# Editing an antibody against a plant glutaredoxin

The target is a glutaredoxin from Pentapetalae, a group of flowering plants: MGTDVKLRADSAIDRLVKENKVVAFIKGSRSAPLCGFSQRVVGILENQGVDYESVDVLDEGYNSGLRETLKKYSNWPTFPQIFVNGELLGGFDILSSMQEKGELSSLSKK

The starting binder is an antibody Fv: VH: EVKLEESGGGLVQAGGSMKLSCVASGFTFSDQFMNWVRQSPEKGLEWVAEIMGKKYSYATHYAESVKGRFSISRDDSRSTVYLQMNNLRAEDTGIYYCTRDDAETGVFFQYWGQGTSVTVSS VL: DIVLTQSPASLAVSPGQRATISCRPSESAIRKSYNVANWFQQKPGQPPKLLIYATSQLASGVPARFTGSGSGTDFSLNIHPMEEDDIAMYFCQQLYNNRFTFGGGTKLEIK

The predicted pose of the binder on its target:
């Protein structure tokens, strides 16, 4: 079971996504996601039992500027953003497609 | 102004079929997730089905009580969402509301129609 | 599936006082660490109206006397001060794994 992660510096993004199999950048915390897409992503990951790290991109007091830095890092303009094995998988649309196709088990492997 | 107008309800015998329609206006229809929610005195509010927007390949989800019997669909060119209901049961009786949620902002079921009544007789 | 239990089923509150409505997810849902809840108001002859989303966020146009709170195992809707316009049915709702579930409802009346 992963945890919520608070990033102190934007340069840590690359390390986080490469050192953890699944990382979810969401709006809100893992326990209280604020936007509907982030709520749906968390629900899918939790129901499958995926071991993932999460980062609240709206926590400006701790993760200041993270949203804009992530958009540049991933070359992807929206949130949530889900990384698998250091690469951007996508957002809710891709995760939802994987669920419909029965492919989520690949995310549960360590 | 956001408007949702359901139609197609009425009386139907158990085992029968019925198709509901909901015409939407006042927003960019193709971006929004649409739902059907039903209400009866015995069971209260029950979510029935969801169809997602174009960006999400119109993915669908169903309540277990209707899965395999009901089918939600949409026609973005007509700003219309449909609910095809097959093998109807008495427990499907209720007022059927069309609703819009906005997953982008986290506002679920922000707008509701006035509902269309479905009565399933034995 | 998730069952949402609301309490009380009926509540009478004097104008100006505080009304509190509880919503508890079933045992299967309690094991999840991410639960959030929404709240709806329904007046007779009308469809439901969204009041609170994501546990504590006010929907557009909803007065600040409505507050939502809670986490994981227990959620509440609080109305203070209670006004006659607040006489209605109130429903909680959750999303989990692409499925929406509503609570059984609470009837709120003026005492």
């Amino acid at each position: 079971m992963g945890t919520d992660v608070k990033l102190r510096a934007d340069s840590a993004i690359d390390r986080l996504v490469k050192e953890n199999k699944v990382v979810a950048f969401i709006k809100g915390s893992r326990s209280a996601p604020l936007c509907g897409f982030s709520q749906r992503v968390v629900g899918i990951l939790e129901n499958q039992g995926v071991d993932y790290e999460s980062v609240d991109v709206l926590d400006e007091g701790y993760n200041s500027g993270l949203r804009e830095t992530l958009k540049k890092y991933s070359n992807w303009p929206t949130f949530p953003q889900i990384f698998v094995n250091g690469e951007l998988l996508g957002g809710f649309d891709i995760l939802s497609s994987m669920q419909e196709k029965g492919e989520l088990s690949s995310l549960s492997k360590k | 102004e956001v408007k949702l107008e359901e139609s197609g309800g009425g009386l139907v015998q158990a085992g029968g079929s019925m198709k509901l329609s909901c015409v939407a206006s006042g927003f960019t229809f193709s971006d929004q997730f649409m739902n059907w929610v039903r209400q009866s005195p015995e069971k209260g509010l029950e979510w029935v089905a969801e169809i997602m927007g174009k960006k999400y390949s119109y993915a669908t989800h169903y309540a277990e009580s209707v899965k395999g019997r009901f089918s939600i669909s949409r026609d973005d060119s007509r700003s219309t969402v449909y609910l095809q209901m097959n093998n109807l049961r008495a427990e499907d009786t209720g007022i059927y509301y069309c609703t819009r949620d906005d997953a982008e902002t986290g506002v679920f079921f922000q707008y509701w129609g006035q509902g269309t009544s479905v009565t399933v007789s034995s | 599936d998730i069952v949402l239990t609301q309490s009380p089923a009926s509540l009478a509150v004097s104008p100006g006082q505080r009304a509190t409505i509880s919503c508890r997810p079933s045992e299967s849902a309690i094991r999840k660490s991410y639960n959030v809840a929404n709240w709806f108001q329904q007046k007779p002859g009308q469809p439901p109206k969204l009041l609170i989303y994501a546990t504590s966020q006010l929907a557009s146009g909803v007065p600040a006397r409505f507050t939502g709170s809670g986490s994981g195992t227990d959620f509440s809707l609080n109305i203070h001060p209670m006004e006659e316009d607040d006489i209605a049915m109130y429903f909680c709702q959750q999303l989990y794994n692409n499925r929406f579930t509503f609570g059984g409802g609470t009837k709120l009346e003026i005492k």

The site includes a target loop from Arg30 to Cys35, a helical stretch from Gly36 to Asn47, and a second helical patch from Phe92 to Glu100. Residues are numbered sequentially along each chain, not by an antibody convention. All structures and binding outcomes here are computer predictions, not measurements. Each variant is compared with the parent, the best design up to that point.

1. What do heavy-chain Met52→Thr and Ala103→Val do together? Met52 rests on the target's Phe92, while Ala103 lies against Gly36 and Phe37 and forms backbone hydrogen bonds with both. The modelled interaction gets weaker, so the parent stays. Thr52 has no steady contact, and Val103 keeps only its packing on Phe37, although heavy-chain Gly106 picks up the bond to Gly36. Threonine may be too short, and valine too bulky for a close backbone approach.

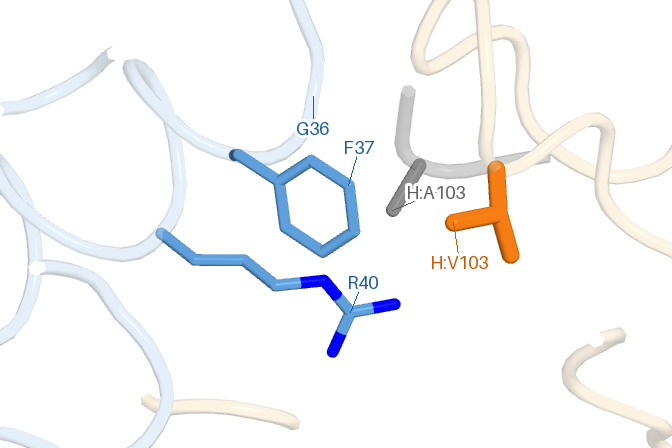
Heavy-chain Ala103→Val near the target's Gly36, Phe37 and Arg40, with the old side chain gray, the new one orange and target residues blue. The close-ups each come from a single predicted structure, whose polar contacts are dashed; a bond that most other predictions lack is treated as absent in the text.

2. How do light-chain Asn97→Pro and Phe100→Tyr fare? Asn97 packs against the target's Asn47 and hydrogen-bonds to Gln99; Phe100 only grazes Arg40. The result is a large predicted loss, and both edits are dropped. The model cannot place this variant with confidence. Proline could distort CDR-L3, or the added hydroxyl could fit badly, but the two cannot be separated.

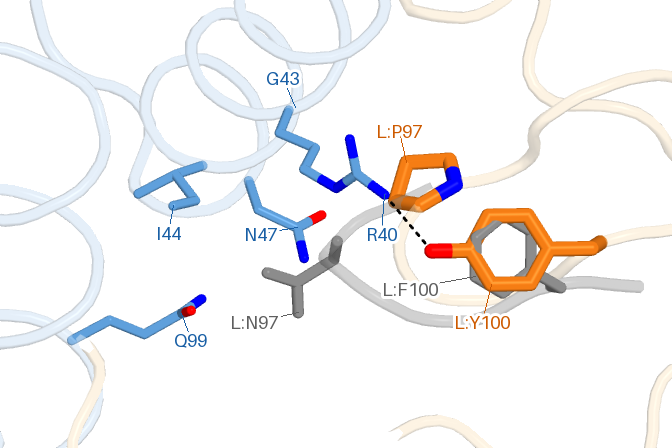
Light-chain Asn97→Pro and Phe100→Tyr with the target's Arg40, Asn47 and Gln99.

3. What about heavy-chain Ala103→Phe with light-chain Asn98→Asp? Ala103 makes its backbone bonds to the target's Gly36 and Phe37, and Asn98 hydrogen-bonds to Gln99. This variant is a poorer predicted binder and is set aside. Phe103 finds no lasting contact, Asp98 merely brushes Arg40 and Gln99, and light-chain Asn97 stops packing on Asn47. The ring probably cannot fit where alanine sits, and aspartate lacks asparagine's hydrogen-bond donor.

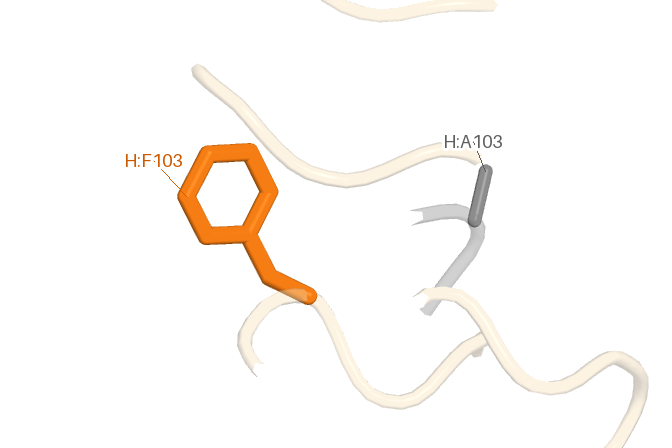
Heavy-chain Ala103→Phe, with the parent overlaid on the variant's pose.

4. What follows from heavy-chain Asp101→Ser and light-chain Phe100→Val? Asp101 forms a salt bridge with the target's Arg40, which Phe100 touches lightly. The modelled interaction gets much weaker, and the parent is kept. No reliable pose emerges. Serine cannot supply the charge that pairs with Arg40, a plausible cost, though shrinking Phe100 may matter too.

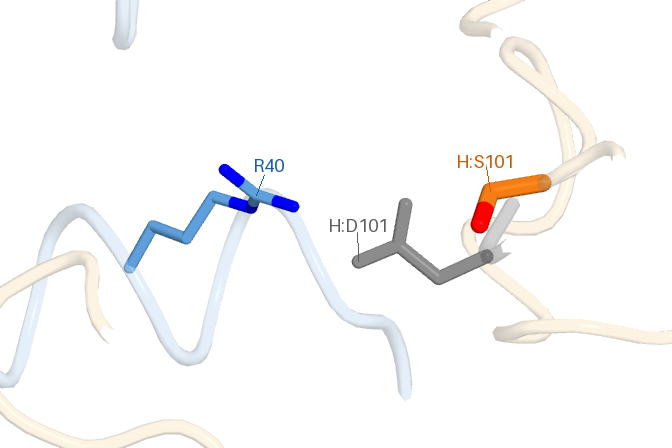
Heavy-chain Asp101→Ser beside the target's Arg40.

5. How does the interface take heavy-chain Met52→Lys and light-chain Asn97→Leu? Met52 contacts the target's Phe92, and Asn97 meets both Asn47 and Gln99. The pair brings a predicted loss and is not kept. Lys52 still reaches Phe92 but puts a positive charge near Arg40, while Leu97 packs on Asn47 without the Gln99 bond. Repulsion and that missing bond may outweigh new hydrogen bonds from heavy-chain Gly106 to Gly36 and light-chain Asn98 to Arg40.

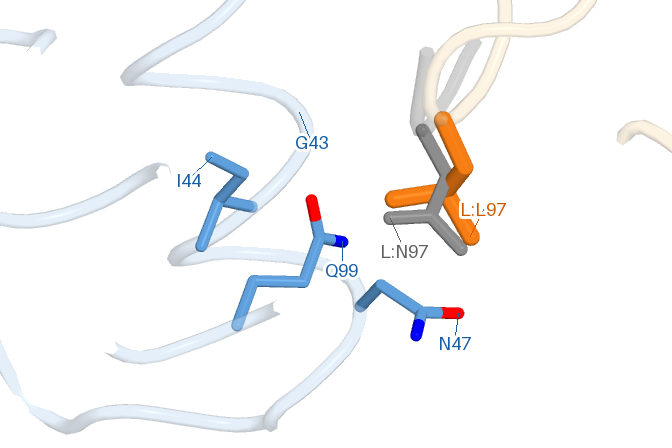
Light-chain Asn97→Leu near the target's Gly43, Asn47 and Gln99.

6. What happens with heavy-chain Ala103→Ile and light-chain Val36→Thr? Ala103 sits against the target's Gly36 and Phe37, and Val36 against Ala32, Pro33 and Gln39. Predicted binding weakens, leaving the parent in place. Thr36 keeps Ala32 and hydrogen-bonds to Gln39 but lets go of Pro33. Heavy-chain Gly106 bonds to Gly36, and light-chain Tyr34 to Asn47. Ile103 packs on Phe37 but, like valine and phenylalanine, loses alanine's backbone bonds, which suggests that space here is tight.

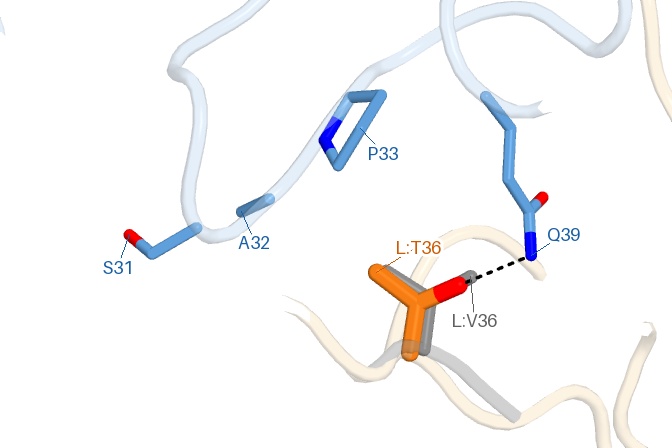
Light-chain Val36→Thr with the target's Ala32, Pro33 and Gln39.

7. What comes of heavy-chain Tyr56→Gln and light-chain Tyr34→Phe? Tyr56 lies on the target's Phe37, Phe92 and Asp93, and Tyr34 on Val42, Gly43 and Glu46. The modelled interaction gets stronger, and this variant becomes the parent. Gln56 retains Phe92 and hydrogen-bonds to Asp93, Phe34 now nestles against Pro33, Gln39 and Val42, and heavy-chain Ala59 reaches Glu100. Losing the hydroxyl may let ring 34 settle on a largely nonpolar patch, though either edit could account for the gain.

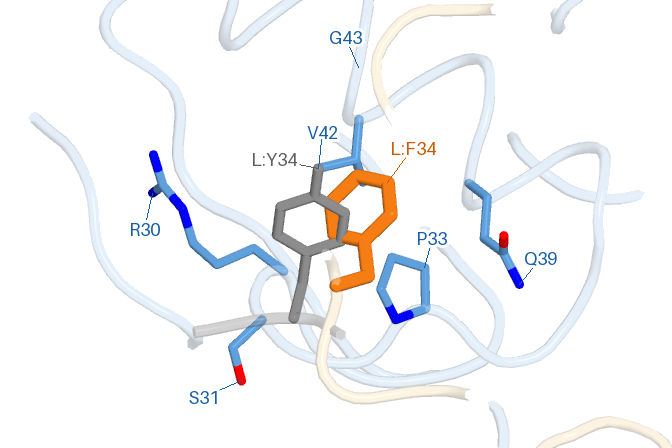
Light-chain Tyr34→Phe near the target's Pro33, Gln39 and Val42, with the parent overlaid on the variant's pose.

8. Where do heavy-chain Glu50→Arg and light-chain Phe100→Leu lead? Glu50 is salt-bridged to the target's Arg40, and Phe100 skims the same residue. The variant is a far poorer predicted binder and is discarded. Its placement is uncertain, so no new contacts can be read. Reversing the charge would turn attraction to Arg40 into repulsion, but the loss of Phe100 again clouds the explanation.

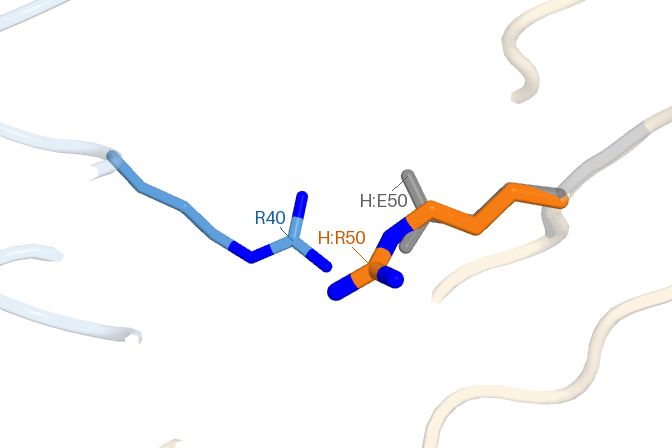
Heavy-chain Glu50→Arg beside the target's Arg40, with the variant overlaid on the parent's pose.

9. What is the effect of heavy-chain Gln56→Phe and light-chain Leu95→Phe? Gln56 packs on the target's Phe92 and bonds to Asp93; in this parent, Leu95 hardly reaches Gln39 and Arg40. There is a predicted gain, and both edits carry forward into a new parent. Phe56 packs on Phe92 and Asp93, and Phe95 on Gln39 and Arg40, while light-chain Asn97 eases off Asn47. The broad rings likely cover these side chains well enough to offset the lost hydrogen bond, though their separate shares are unknown.

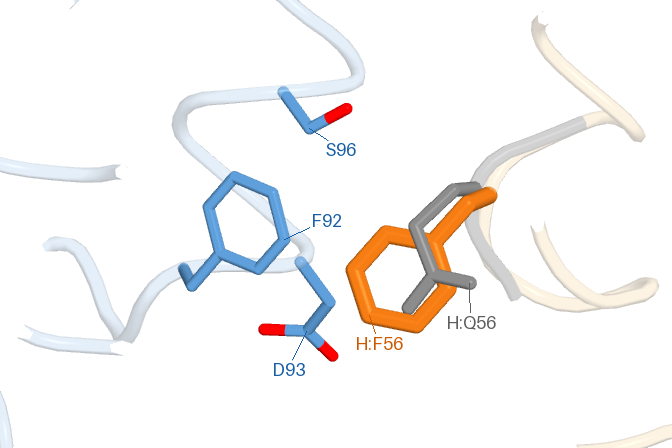
Heavy-chain Gln56→Phe with the target's Phe92, Asp93 and Ser96.

10. How do heavy-chain Ala59→Asn and light-chain Phe34→Gln compare with the parent? Ala59 now only brushes the target's Glu100, while Phe34 covers Pro33, Gln39 and Val42. The modelled interaction weakens, and neither edit is retained. Asn59 makes just glancing contact with Ser96 and Glu100. Gln34 keeps Pro33 and Gln39 and bonds to the Gln39 backbone, and heavy-chain Phe108 also packs on Gln39. Val42 is left behind, however, hinting that nonpolar coverage matters more here than a hydrogen bond.

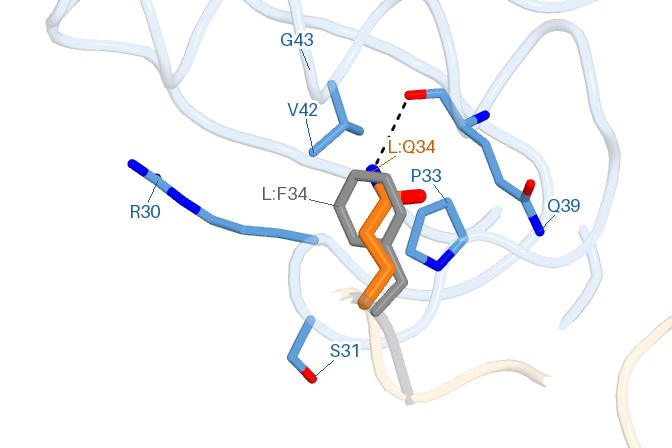
Light-chain Phe34→Gln near the target's Pro33, Gln39 and Val42.

11. What do light-chain Val36→Thr and Asn97→Thr change? In this parent, Val36 lightly touches the target's Pro33, Leu34 and Gln39, and Asn97 grazes Gly43 and Asn47. The outcome is a predicted loss, so the parent stands. Thr36 packs on Ala32, and Thr97 skims Asn47 and Gln99. Light-chain Phe95 loses Gln39, while contacts appear from heavy-chain Thr105 to Gly36, heavy-chain Phe108 to Arg40 and light-chain Ser33 to Glu46. These mixed changes offer no clear explanation.

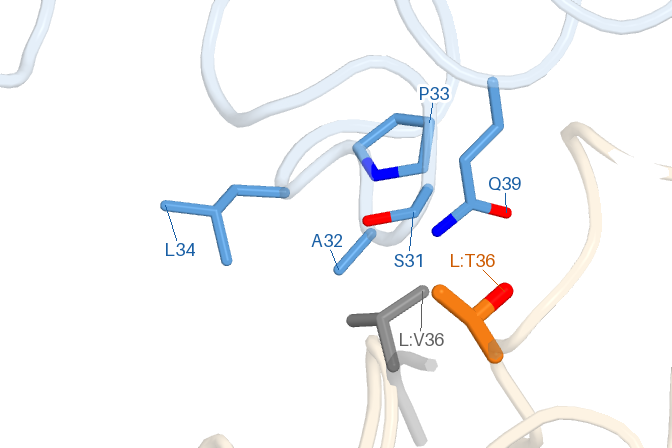
Light-chain Val36→Thr with the target's Ala32, Pro33, Leu34 and Gln39.

12. What about light-chain Phe95→Val with Phe100→Trp? Phe95 rests on the target's Gln39 and Arg40, and Phe100 sits at the fringe of Arg40. Predicted binding falls sharply, and the edits are dropped. The binder shifts, with Val95 making no steady contact and Trp100 still only grazing Arg40. On the heavy chain, Phe56 gains Phe37 and Ala103 bonds to the Gly36 and Phe37 backbone, but Phe33 and Asp101 both lose Arg40. Light-chain Asn35 also loses its backbone bond to Ser31. Resizing these two residues seems to disrupt the pocket around Arg40.

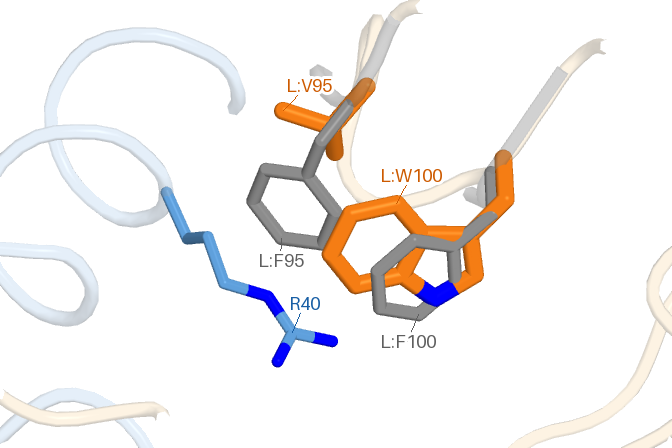
Light-chain Phe95→Val and Phe100→Trp beside the target's Arg40, with the parent overlaid on the variant's pose.

13. How do heavy-chain Phe33→Trp and Phe56→Thr play out? Phe33 contacts the target's Arg40 and Phe92, and Phe56 contacts Phe92 and Asp93. This is a poorer predicted binder, and the parent remains. Yet both positions keep their partners: Trp33 adds Phe37, Thr56 adds Ser96, and heavy-chain Met52 now meets Arg40. The contacts do not explain the loss, though threonine may cover Phe92 less fully than a ring does.

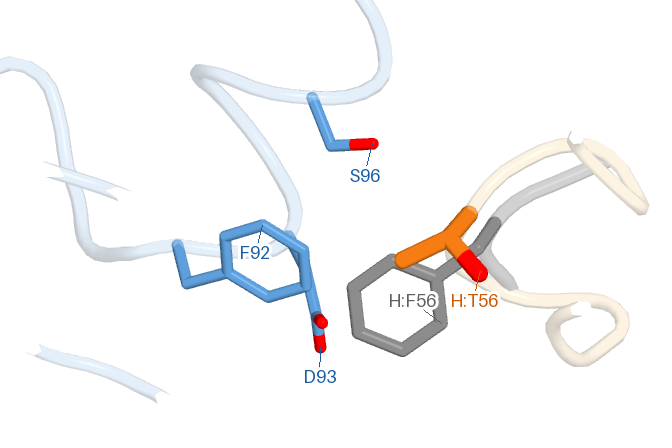
Heavy-chain Phe56→Thr with the target's Phe92, Asp93 and Ser96.

14. What results from light-chain Asn35→Asp and Val36→Ala? Asn35 makes a backbone hydrogen bond with the target's Ser31, and Val36 brushes Pro33, Leu34 and Gln39. The modelled interaction gets far weaker, so the variant is set aside. It has no dependable pose. A new charge beside a smaller side chain might unsettle CDR-L1 where it meets the target's loop.

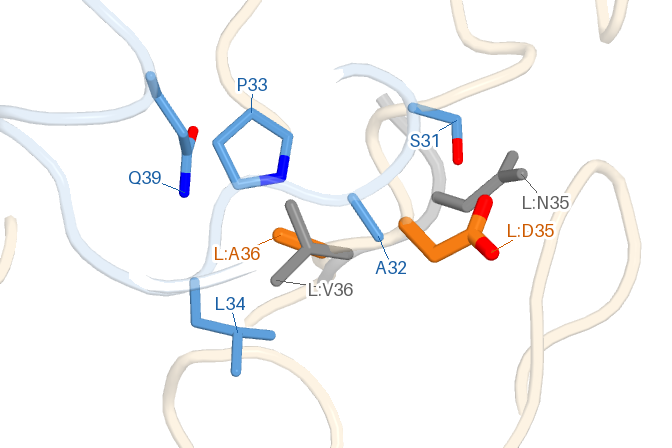
Light-chain Asn35→Asp and Val36→Ala near the target's Ser31, Pro33 and Gln39, with the variant overlaid on the parent's pose.

15. How do heavy-chain Gly106→Pro and light-chain Phe100→Trp fare? Gly106 lies lightly against the target's Gly36 and Phe37, as Phe100 does against Arg40. A large predicted loss leaves the parent unchanged. The model does not settle on a binding position. Proline restricts the backbone and removes its hydrogen-bond donor, which may not suit CDR-H3. Phe100 may also support the binder's own structure, since every variant replacing it fares badly, though always alongside another edit.

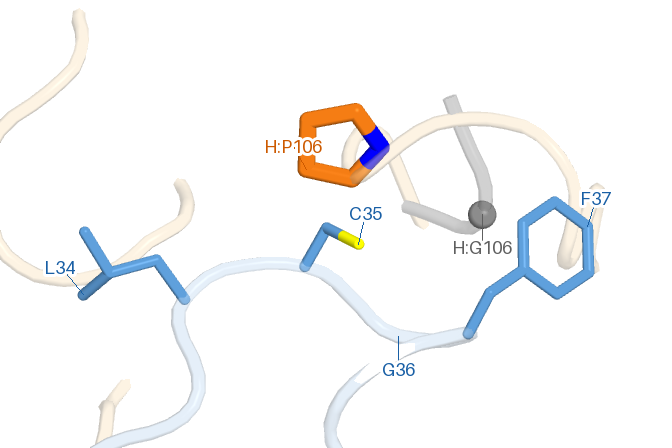
Heavy-chain Gly106→Pro near the target's Gly36 and Phe37, with the variant overlaid on the parent's pose.

16. What happens with heavy-chain Ala59→Phe and Phe108→Ile? Ala59 is at the edge of the target's Glu100, and Phe108 packs on Gly36. Predicted binding is much weaker, and neither edit is kept. With no trustworthy pose, the cause is uncertain. A ring at 59 could crowd the interface, and branched isoleucine may fit against glycine less well than a flat ring.

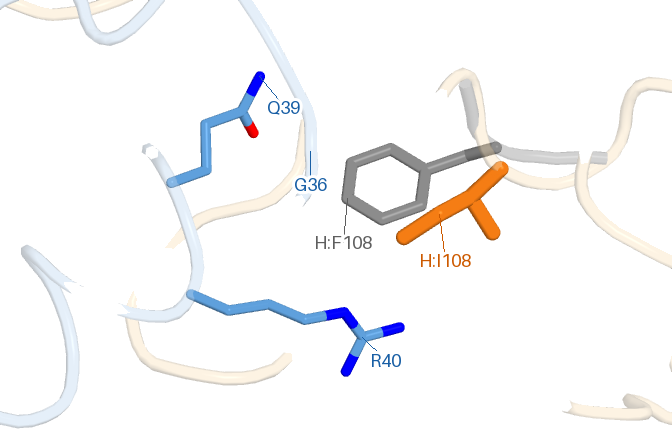
Heavy-chain Phe108→Ile near the target's Gly36, Gln39 and Arg40, with the variant overlaid on the parent's pose.

17. What do heavy-chain Phe56→Ser and Gly106→Asn do? Phe56 covers the target's Phe92 and Asp93, while Gly106 just touches Gly36 and Phe37. The variant is a much poorer predicted binder, so the parent holds. Ser56 bonds to Asp93 but loses Phe92. Asn106 packs on Gly36 and Phe37 and hydrogen-bonds to Arg40 and the Gly36 backbone, and heavy-chain Phe108 gains Gln39. Uncovering Phe92 may cost more than these contacts repay, or the loop may need glycine's flexibility.

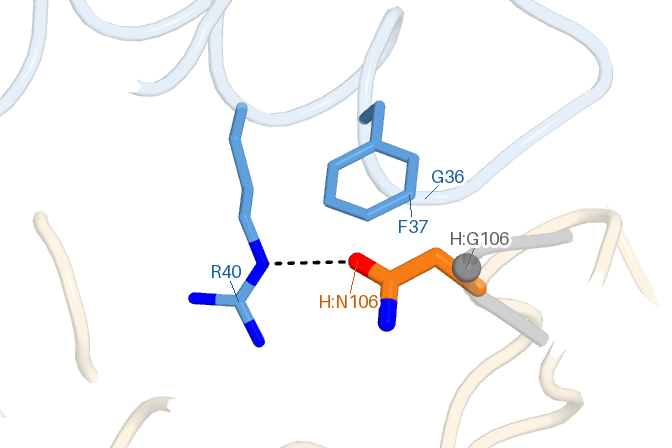
Heavy-chain Gly106→Asn with the target's Gly36, Phe37 and Arg40.

The best design overall is variant 9: VH: EVKLEESGGGLVQAGGSMKLSCVASGFTFSDQFMNWVRQSPEKGLEWVAEIMGKKFSYATHYAESVKGRFSISRDDSRSTVYLQMNNLRAEDTGIYYCTRDDAETGVFFQYWGQGTSVTVSS VL: DIVLTQSPASLAVSPGQRATISCRPSESAIRKSFNVANWFQQKPGQPPKLLIYATSQLASGVPARFTGSGSGTDFSLNIHPMEEDDIAMYFCQQFYNNRFTFGGGTKLEIK

It differs from the start by heavy-chain Tyr56→Phe and light-chain Tyr34→Phe and Leu95→Phe. It is a far better predicted binder, and its interface is modelled with confidence.

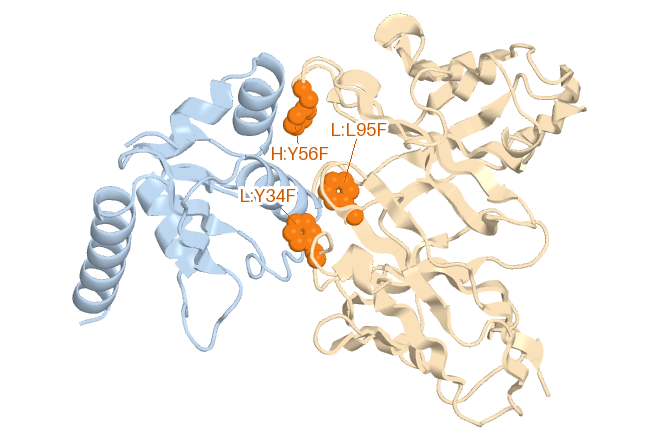
The final complex, with the target pale blue, the binder pale orange and side chains that differ from the start as orange spheres.

So what does this target want? The predictions favor acidic and aromatic side chains around its Arg40: heavy-chain Glu50 and Asp101 for salt bridges, with heavy-chain Phe33 and light-chain Phe95 for packing. At the target's Phe92 they favor broad nonpolar coverage, supplied by heavy-chain Phe33, Met52 and Phe56. Light-chain Phe34 suits the patch of Pro33, Gln39 and Val42, and heavy-chain Phe108 lies against Gly36. Along the target's loop, light-chain Asn35 bonds to the Ser31 backbone and light-chain Ala54 packs on Leu34.

The predictions disfavor positive charge near Arg40, small polar residues at heavy-chain 52 and 56, larger side chains at heavy-chain 59, 103 and 106, and the prolines tried in the CDR3 loops. They also favor keeping light-chain Val36, Asn97 and Phe100, despite their light contact with the target. Because every edit comes paired with another, these preferences are inferences, but several variants that add hydrogen bonds while giving up packing end in a predicted loss.